# Reading a nanobody's interface with alkylmercury lyase, swap by swap

The target is alkylmercury lyase from Streptomyces: MHHNAMNIELLIVPDCPNTRTAADHLHQELDRLDLRDVTFRTRTITSQAEAEAAHFTGSPTILIDGSDPFAEPGRAPGPTCRMYRAPEGLPGVPTANQLRGALADALRGEPVARHPDR

The starting nanobody, numbered sequentially rather than by an antibody scheme, is: QVQLQESGGGLVQPGGSLRLSCAASGFSINRYAMGWVRQAPGEGREWVSAISAIGGDTYYADSVKGRFTIARDNVKNTLYLLMDSLKSDDTAVYYCARLYLNDPIDLEDVDYWGQGTQVTVSS

This is the structural model for those sequences.
Amino acid sequence: MHHNAMNIELLIVPDCPNTRTAADHLHQELDRLDLRDVTFRTRTITSQAEAEAAHFTGSPTILIDGSDPFAEPGRAPGPTCRMYRAPEGLPGVPTANQLRGALADALRGEPVARHPDR
Amino acid sequence: QVQLQESGGGLVQPGGSLRLSCAASGFSINRYAMGWVRQAPGEGREWVSAISAIGGDTYYADSVKGRFTIARDNVKNTLYLLMDSLKSDDTAVYYCARLYLNDPIDLEDVDYWGQGTQVTVSS
Repeated sequence: MHHNAMNIELLIVPDCPNTRTAADHLHQELDRLDLRDVTFRTRTITSQAEAEAAHFTGSPTILIDGSDPFAEPGRAPGPTCRMYRAPEGLPGVPTANQLRGALADALRGEPVARHPDR
Repeated sequence: QVQLQESGGGLVQPGGSLRLSCAASGFSINRYAMGWVRQAPGEGREWVSAISAIGGDTYYADSVKGRFTIARDNVKNTLYLLMDSLKSDDTAVYYCARLYLNDPIDLEDVDYWGQGTQVTVSS
């Protein structure tokens, strides 16, 4: 009966050009990790107030068990675009490798529990 | 290779019933939100029903609530639409659709479409 269920949310703004890629990476890495009982929900952030309440610092954001594993200090909440730090540059989504690492950390039950701050 | 193959359409009298099937290959239907979209002659495509990934939350257009039931069989990898109390307004081509987002449902989020199956309710 004791199952470790991971909760994943994809936070986006309306018409975000990176949504499809983020979703594809999530599907790919969930399949690669054989997480058959795990999926993600999508939340659309449409206002500054919503962004502040969710600590949303840009689209797309992936929350794993309520935490942003790629949080950067000093980023203000807002319904804006976002970039991620990767070895190859600054893509608009976490890379597949980055996402796999974050999912693997969550499977061990020790995800980054901090909300993004300044 | 992702494929969606619909079947079960046909001609039925008003008040009749049909079961549509969508056999999926190349992916597990449990991992993706799935749905049924219909297009009546001379009209645009409209959502009929959808079911979320894994959790199985269901959505229905107001025009079909209480008459249609969406269901998923993960063993057969098949999506169903059970249609009861059919009316002439239900005449359309019905498409199986896979969404790349779990919710909300939107035609722009469909990444794979079936070929469609014709449902005709005689009047």

All structures and binding changes here are computed predictions, not measurements.

## CDR1 and the target helix

The first trial, S28T/Y32R, is predicted to make the binder stickier toward the target. In CDR1, Y32 rests against the target's helical residue H27. Arginine keeps that packing and adds a hydrogen bond to the histidine, which suits a long side chain with a polar tip. Position 28 has no lasting contact as serine or threonine, so R32 is the likelier contributor, though neither swap is tested alone. The gain comes even though binder D111 ends up near the like-charged target D24. Both swaps go into the baseline, the best design so far.

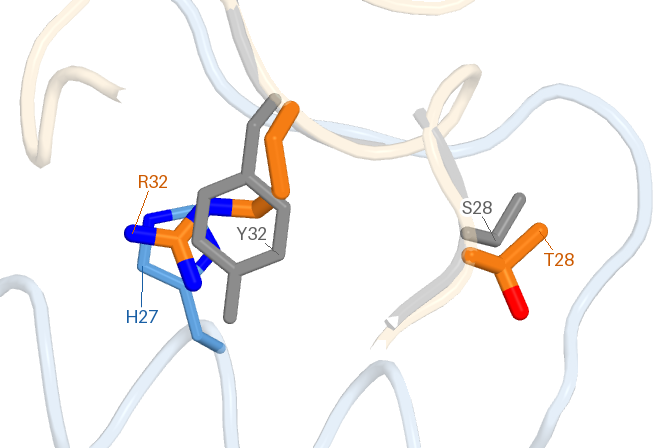
Y32R and S28T are shown with target H27, with old side chains in gray, new ones in orange and target residues in blue. Dashes in these pictures mark polar contacts in a single prediction; a bond that most other predictions lack is treated as absent in the text.

## CDR2, CDR3 and the target's loop and strand

I54N/P104W gives a predicted affinity loss. I54, in CDR2, lies against target loop residues D37, V38 and T39, whereas the more polar asparagine holds on to none of them. Binder R31 also loses its hydrogen bond to the backbone of target V38. In CDR3, P104 only grazes target T44, and tryptophan finds no stable partner. Lost packing at position 54 is a plausible cause, and neither swap is kept.

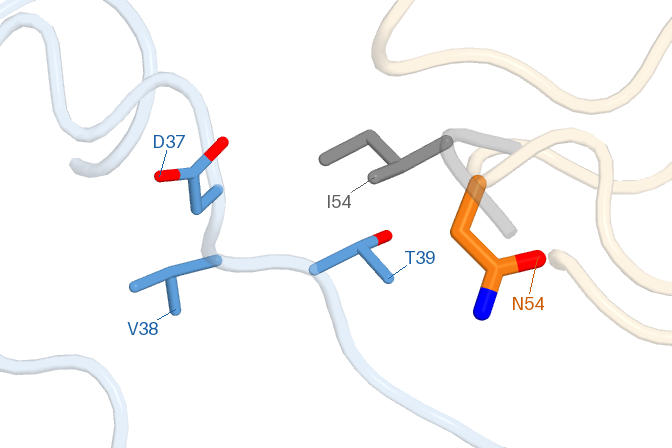
I54N is shown beside target D37, V38 and T39.

For D103K, the computed verdict is a greatly impaired binder. In the baseline, this CDR3 aspartate only brushes T42 on the target strand, yet with lysine the binder can no longer be placed reliably. So light a contact does not explain so large a loss. A positive charge near target R41 could be unwelcome, or the aspartate could help shape CDR3, but both ideas are inferences. D103 stays.

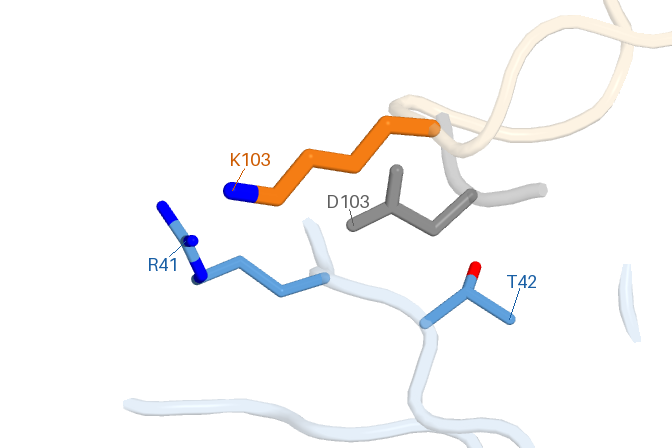
D103K is laid onto the earlier design's pose, with target R41 and T42.

## Around the target loop

N30Y is a keeper, expected to bind the target better. The CDR1 asparagine has no consistent contact, while tyrosine packs against target R36 and hydrogen bonds to both the R36 backbone and target D37. Its ring offers reach and a broad surface, and its hydroxyl can pair with polar groups, which probably explains the fit to this charged loop. This is a single swap, so the credit is clear, and Y30 joins the baseline.

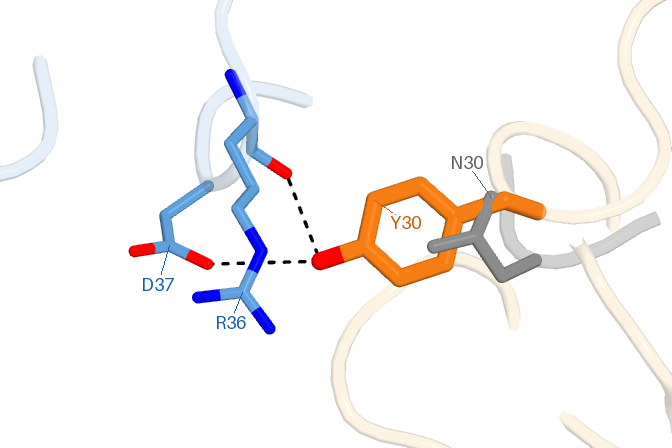
N30Y is shown with target R36 and D37.

What A53T does, basically, is reduce predicted binding. The CDR2 alanine just reaches target T39, and threonine turns that into a hydrogen bond. Meanwhile, binder Y30 loses its hydrogen bond to target D37. The branched side chain may nudge the way the binder sits on the loop, so a new bond at one spot need not be a net gain. The baseline keeps A53.

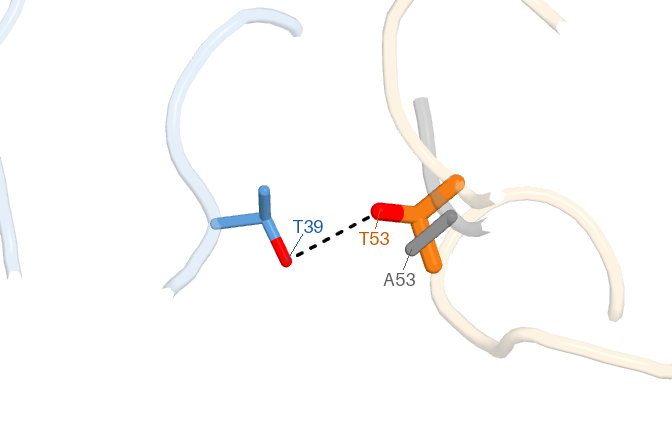
A53T is shown next to target T39.

I54G/N102D renders the binder far less sticky in the prediction. Glycine gives up the isoleucine's packing along the target loop, leaving only a faint touch on T39. In CDR3, N102 packs against target F40 and hydrogen bonds to target T39 and the F40 backbone. Aspartate instead packs against target R41 and T42 and bonds to T42, perhaps because it lacks the amide that lets asparagine donate a hydrogen bond.

CDR1 shifts too. Binder Y30 and R31 gain some loop packing, but Y30 loses its bond to target D37, and R31 loses its bonds to the backbone of target L35 and V38. The blame cannot be divided between the swaps, and both are discarded.

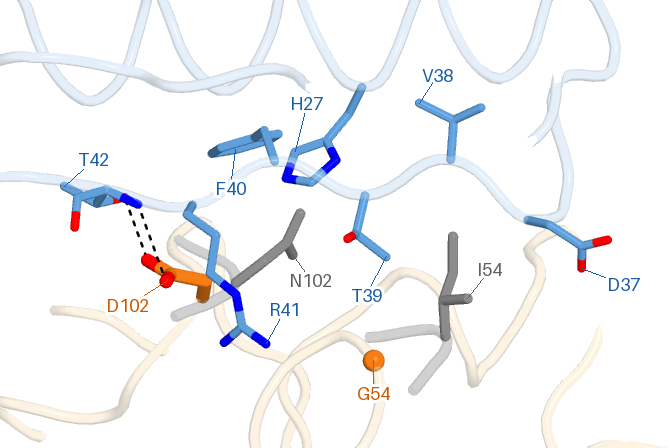
N102D and I54G are shown with target H27 and the stretch from D37 to T42.

## CDR3 and CDR1 between helix and strand

Y100R/D103P brings a large predicted affinity loss. In the baseline, binder Y100 leans on R20 in the target helix while its backbone hydrogen bonds to target H27, and binder D103 lightly touches target R41 and T42. The variant has no dependable binding pose, so there are no new contacts to read. Arginine would put a positive charge near target R20, and proline would constrain the CDR3 backbone and remove an NH donor. Either could matter, and the baseline is unchanged.

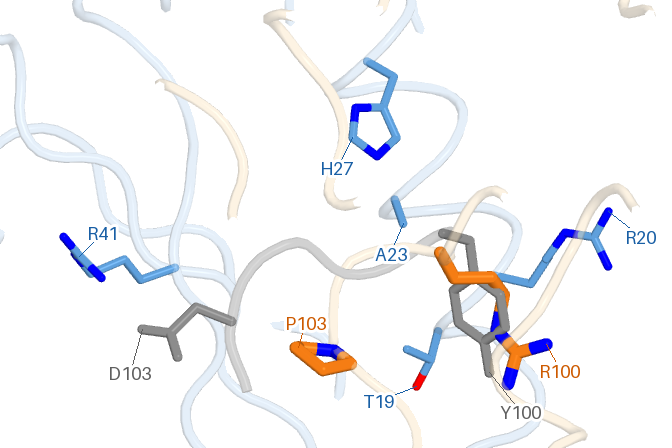
D103P and Y100R are laid onto the earlier design's pose, with target T19, R20, A23, H27 and R41.

The modelled verdict on R31Y/P104L is a much weaker binder. Binder R31 does several jobs: it packs against target L30, forms a salt bridge with target D31, and hydrogen bonds to the backbone of target L35 and V38. Tyrosine lacks arginine's charge and spread of donors, and merely rests against target R36 and D37. Binder Y30 also loses its bond to target D37, and binder I54 its packing on target V38. The new L104 does pack against target T42, but losing the arginine network probably outweighs that. Neither swap carries forward.

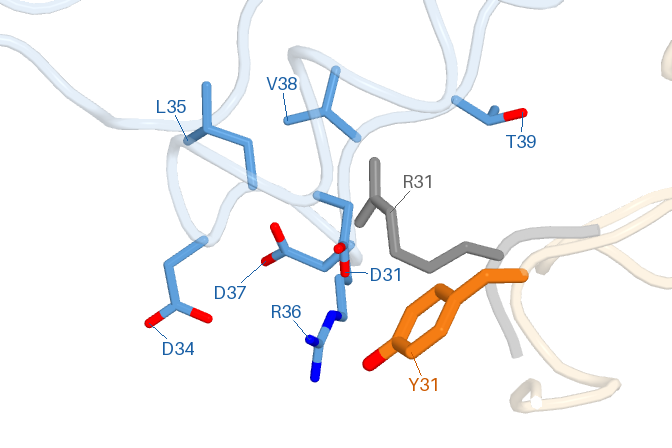
R31Y is shown with target D31 and the loop from D34 to T39.

L99H offers no gain and no loss in predicted binding. Neither leucine nor histidine at this CDR3 position keeps up a contact with the target, which fits the indifference to a sizeable change in chemistry. Being in a CDR does not by itself put a side chain in the interface. L99 remains in the baseline.

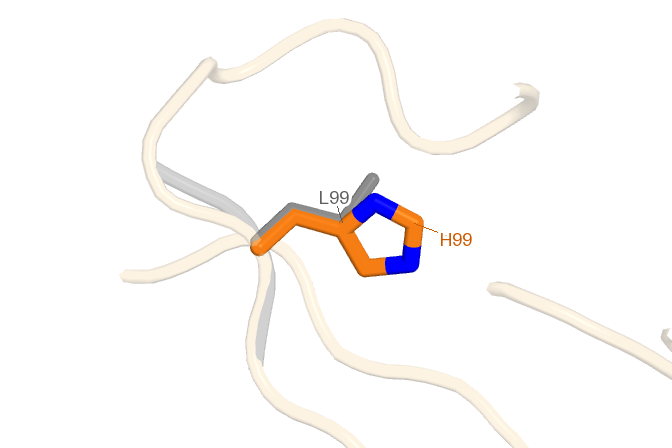
L99H is shown with no target residue close enough to be drawn.

What Y30L/D103L does is sharply reduce expected binding. Leucine at binder position 30 has no hydroxyl and only skims target R36, giving up the tyrosine's packing and hydrogen bonds. L103 brushes target T42, much as the aspartate does. Elsewhere, binder R31 trades its backbone partner V38 for L30 on the target, and binder N102 stops packing against target F40. Losing the useful tyrosine probably contributes, but position 103 is also sensitive on its own, so neither swap can take all the blame. Both are dropped.

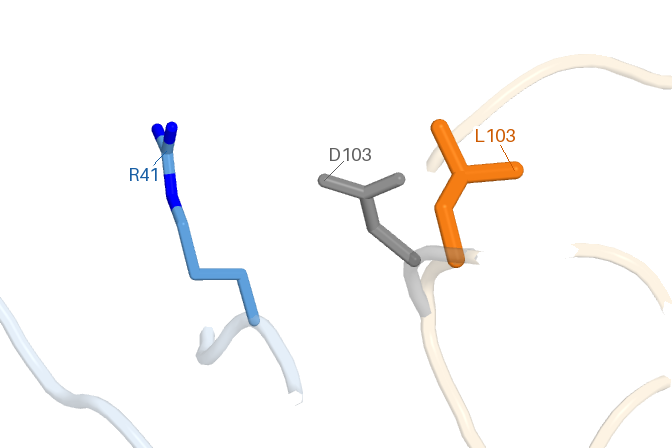
D103L is shown near target R41.

## The far end of CDR3

E108K leaves the binder no more or less sticky in the prediction. The glutamate has no persistent contact in the baseline, though in the starting design it sits near the like-charged target D15. Reversing the charge looks attractive on paper, but the lysine only just reaches D15, apparently too loosely to help. The baseline keeps E108.

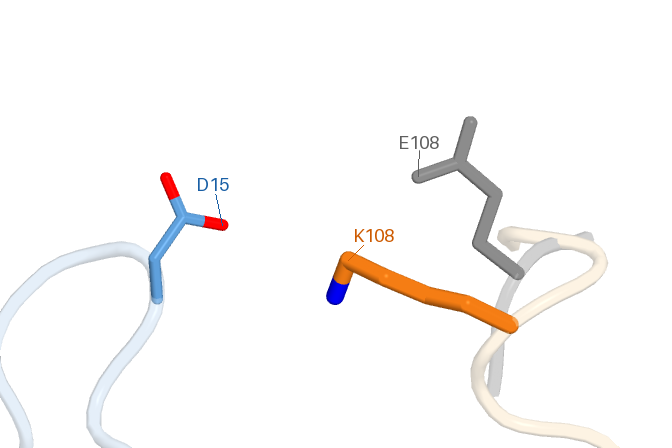
E108K is shown with target D15.

## Across the helix, loop and strand

R32K/I54R produces a steep loss of predicted affinity. In the baseline, binder R32 packs against and hydrogen bonds to target H27, while binder I54 covers target D37 to T39. The variant cannot be positioned with confidence. Lysine preserves the charge at position 32 but not arginine's flat, multi-donor tip, and arginine at 54 replaces a compact hydrophobic group with a long charged one. Either might unsettle the interface, and neither is retained.

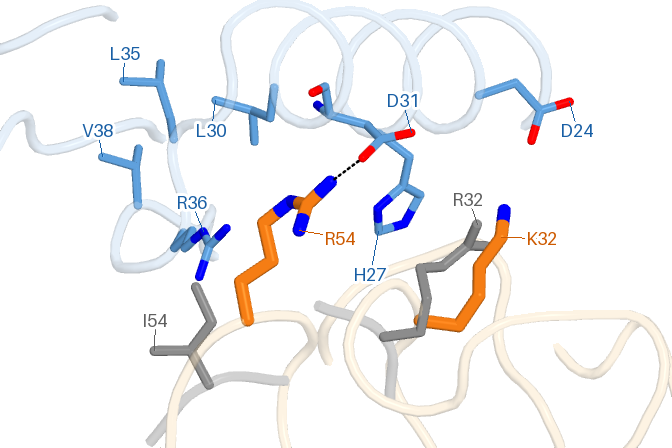
I54R and R32K are shown with target D24, H27, L30, D31, L35, R36 and V38.

For A33L/I54G, the predicted verdict is an impaired binder. CDR1 position 33 makes no regular contact as alanine or leucine. G54 again reduces the loop packing to a light touch on target T39, and binder N102 loses its hydrogen bond to that threonine. Binder A53 now packs against T39, but that seems not to compensate. The result fits a need for hydrophobic bulk at position 54, although that position is never changed alone. The baseline stands.

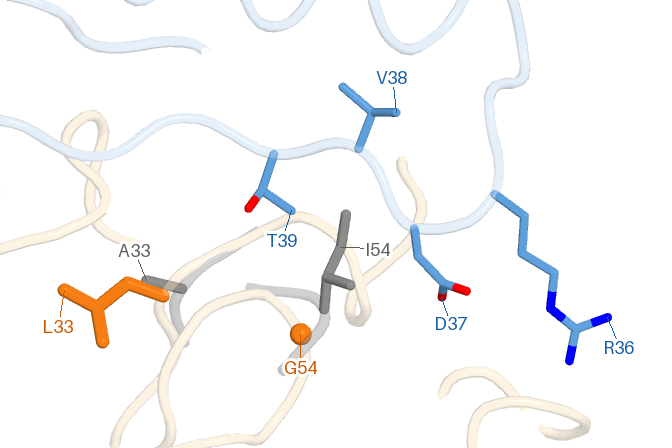
I54G and A33L are shown with target R36, D37, V38 and T39.

R32S/D103E is one to drop, as it is expected to bind far worse. No trustworthy pose emerges. Serine is probably too short to reproduce the contacts of binder R32 with target H27. Glutamate keeps the charge of binder D103, which lightly touches target R41 and T42, but adds length. If that swap contributes to the loss, negative charge alone is not enough at position 103, though the paired change leaves this open.

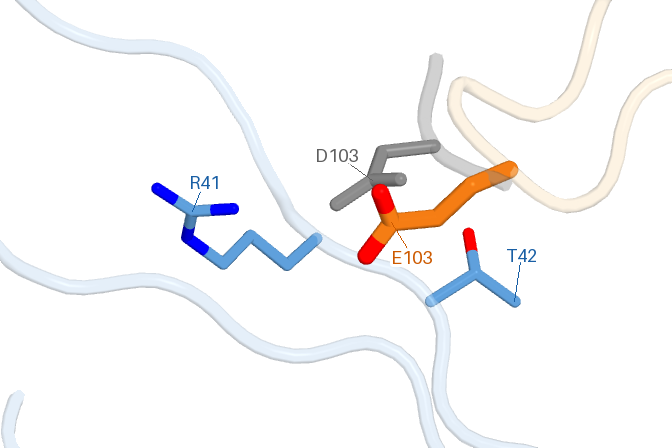
D103E is shown beside target R41 and T42.

## CDR3 from target D15 to T42

What E108K/D109Y does, basically, is boost predicted binding. Neither original CDR3 residue has a steady partner in the baseline. Now K108 forms a salt bridge with target D15, while Y109 grazes target I12. The gain comes despite binder Y30 losing its bond to target D37 and binder N102 losing its packing on target F40.

Because E108K alone makes no difference on the same baseline, adding D109Y is what tips the result. Removing a neighbouring negative charge or reshaping the loop may free the lysine to pair with D15. D109Y is not tried alone, so whether it needs K108 is unknown. Both swaps enter the baseline.

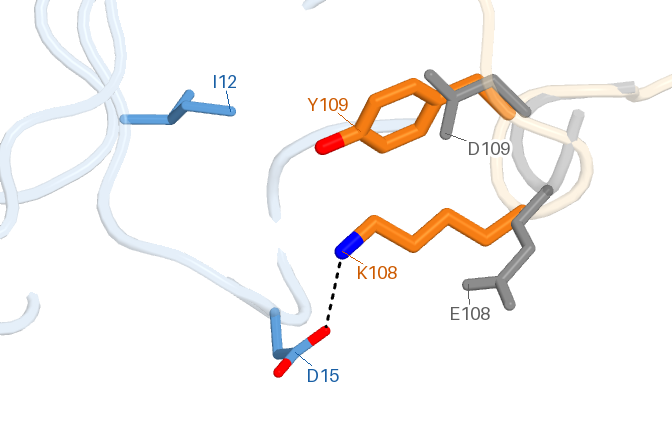
E108K and D109Y are shown with target I12 and D15.

Y100D/D103L is predicted to make the binder far less sticky. In the updated baseline, binder Y100 packs against target T19 and R20 and bonds through its backbone to target H27. Binder D103 now hydrogen bonds with target T42, using backbone groups on both sides. The variant yields no convincing pose. Aspartate at 100 removes the aromatic surface, and leucine at 103 removes a short polar side chain, so the hold on both helix and strand may suffer. Neither swap is kept.

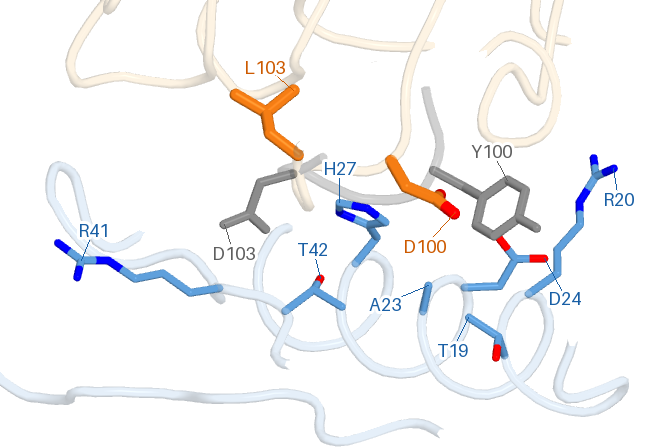
Y100D and D103L are laid onto the earlier design's pose, with target T19, R20, A23, D24, H27, R41 and T42.

## The whole interface

The best design carries S28T/N30Y/Y32R/E108K/D109Y. It has a confidently modelled interface and is predicted to bind far better than the start.

Its sequence is: QVQLQESGGGLVQPGGSLRLSCAASGFTIYRRAMGWVRQAPGEGREWVSAISAIGGDTYYADSVKGRFTIARDNVKNTLYLLMDSLKSDDTAVYYCARLYLNDPIDLKYVDYWGQGTQVTVSS

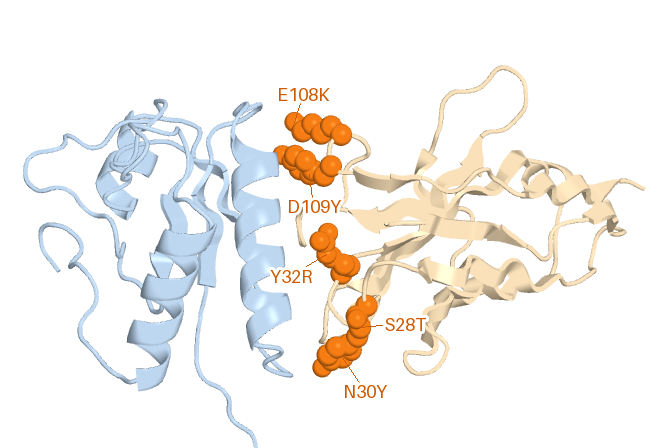
The whole final complex shows the target in pale blue, the binder in pale orange and the side chains that differ from the start as orange spheres.

The predictions favor a binder that engages the target's helix, loop and strand together. In CDR1, that means tyrosine at 30 to reach target R36, arginine at 31 for target D31 and the loop backbone, and arginine at 32 against target H27. In CDR2, they favor a small alanine at 53 beside a hydrophobic isoleucine at 54, which covers target R36 to T39.

In CDR3, the favored pattern is aromatic Y100 and hydrophobic L101 on the target helix, the N102 amide at target T39 and F40, and aspartate at 103 against target T42. L101 is never varied, and the evidence for positions 31, 32, 54, 100 and 102 comes from paired swaps. Lysine at 108 is favored for pairing with target D15 when Y109 accompanies it.

Above all, the predictions argue against replacing binder D103, since every variant that does so fares far worse, even when the aspartate's contacts look slight. They also disfavor glycine or polar residues at 54, threonine at 53, charged residues at 100, and trading the hydrogen bonds of R31 for packing alone.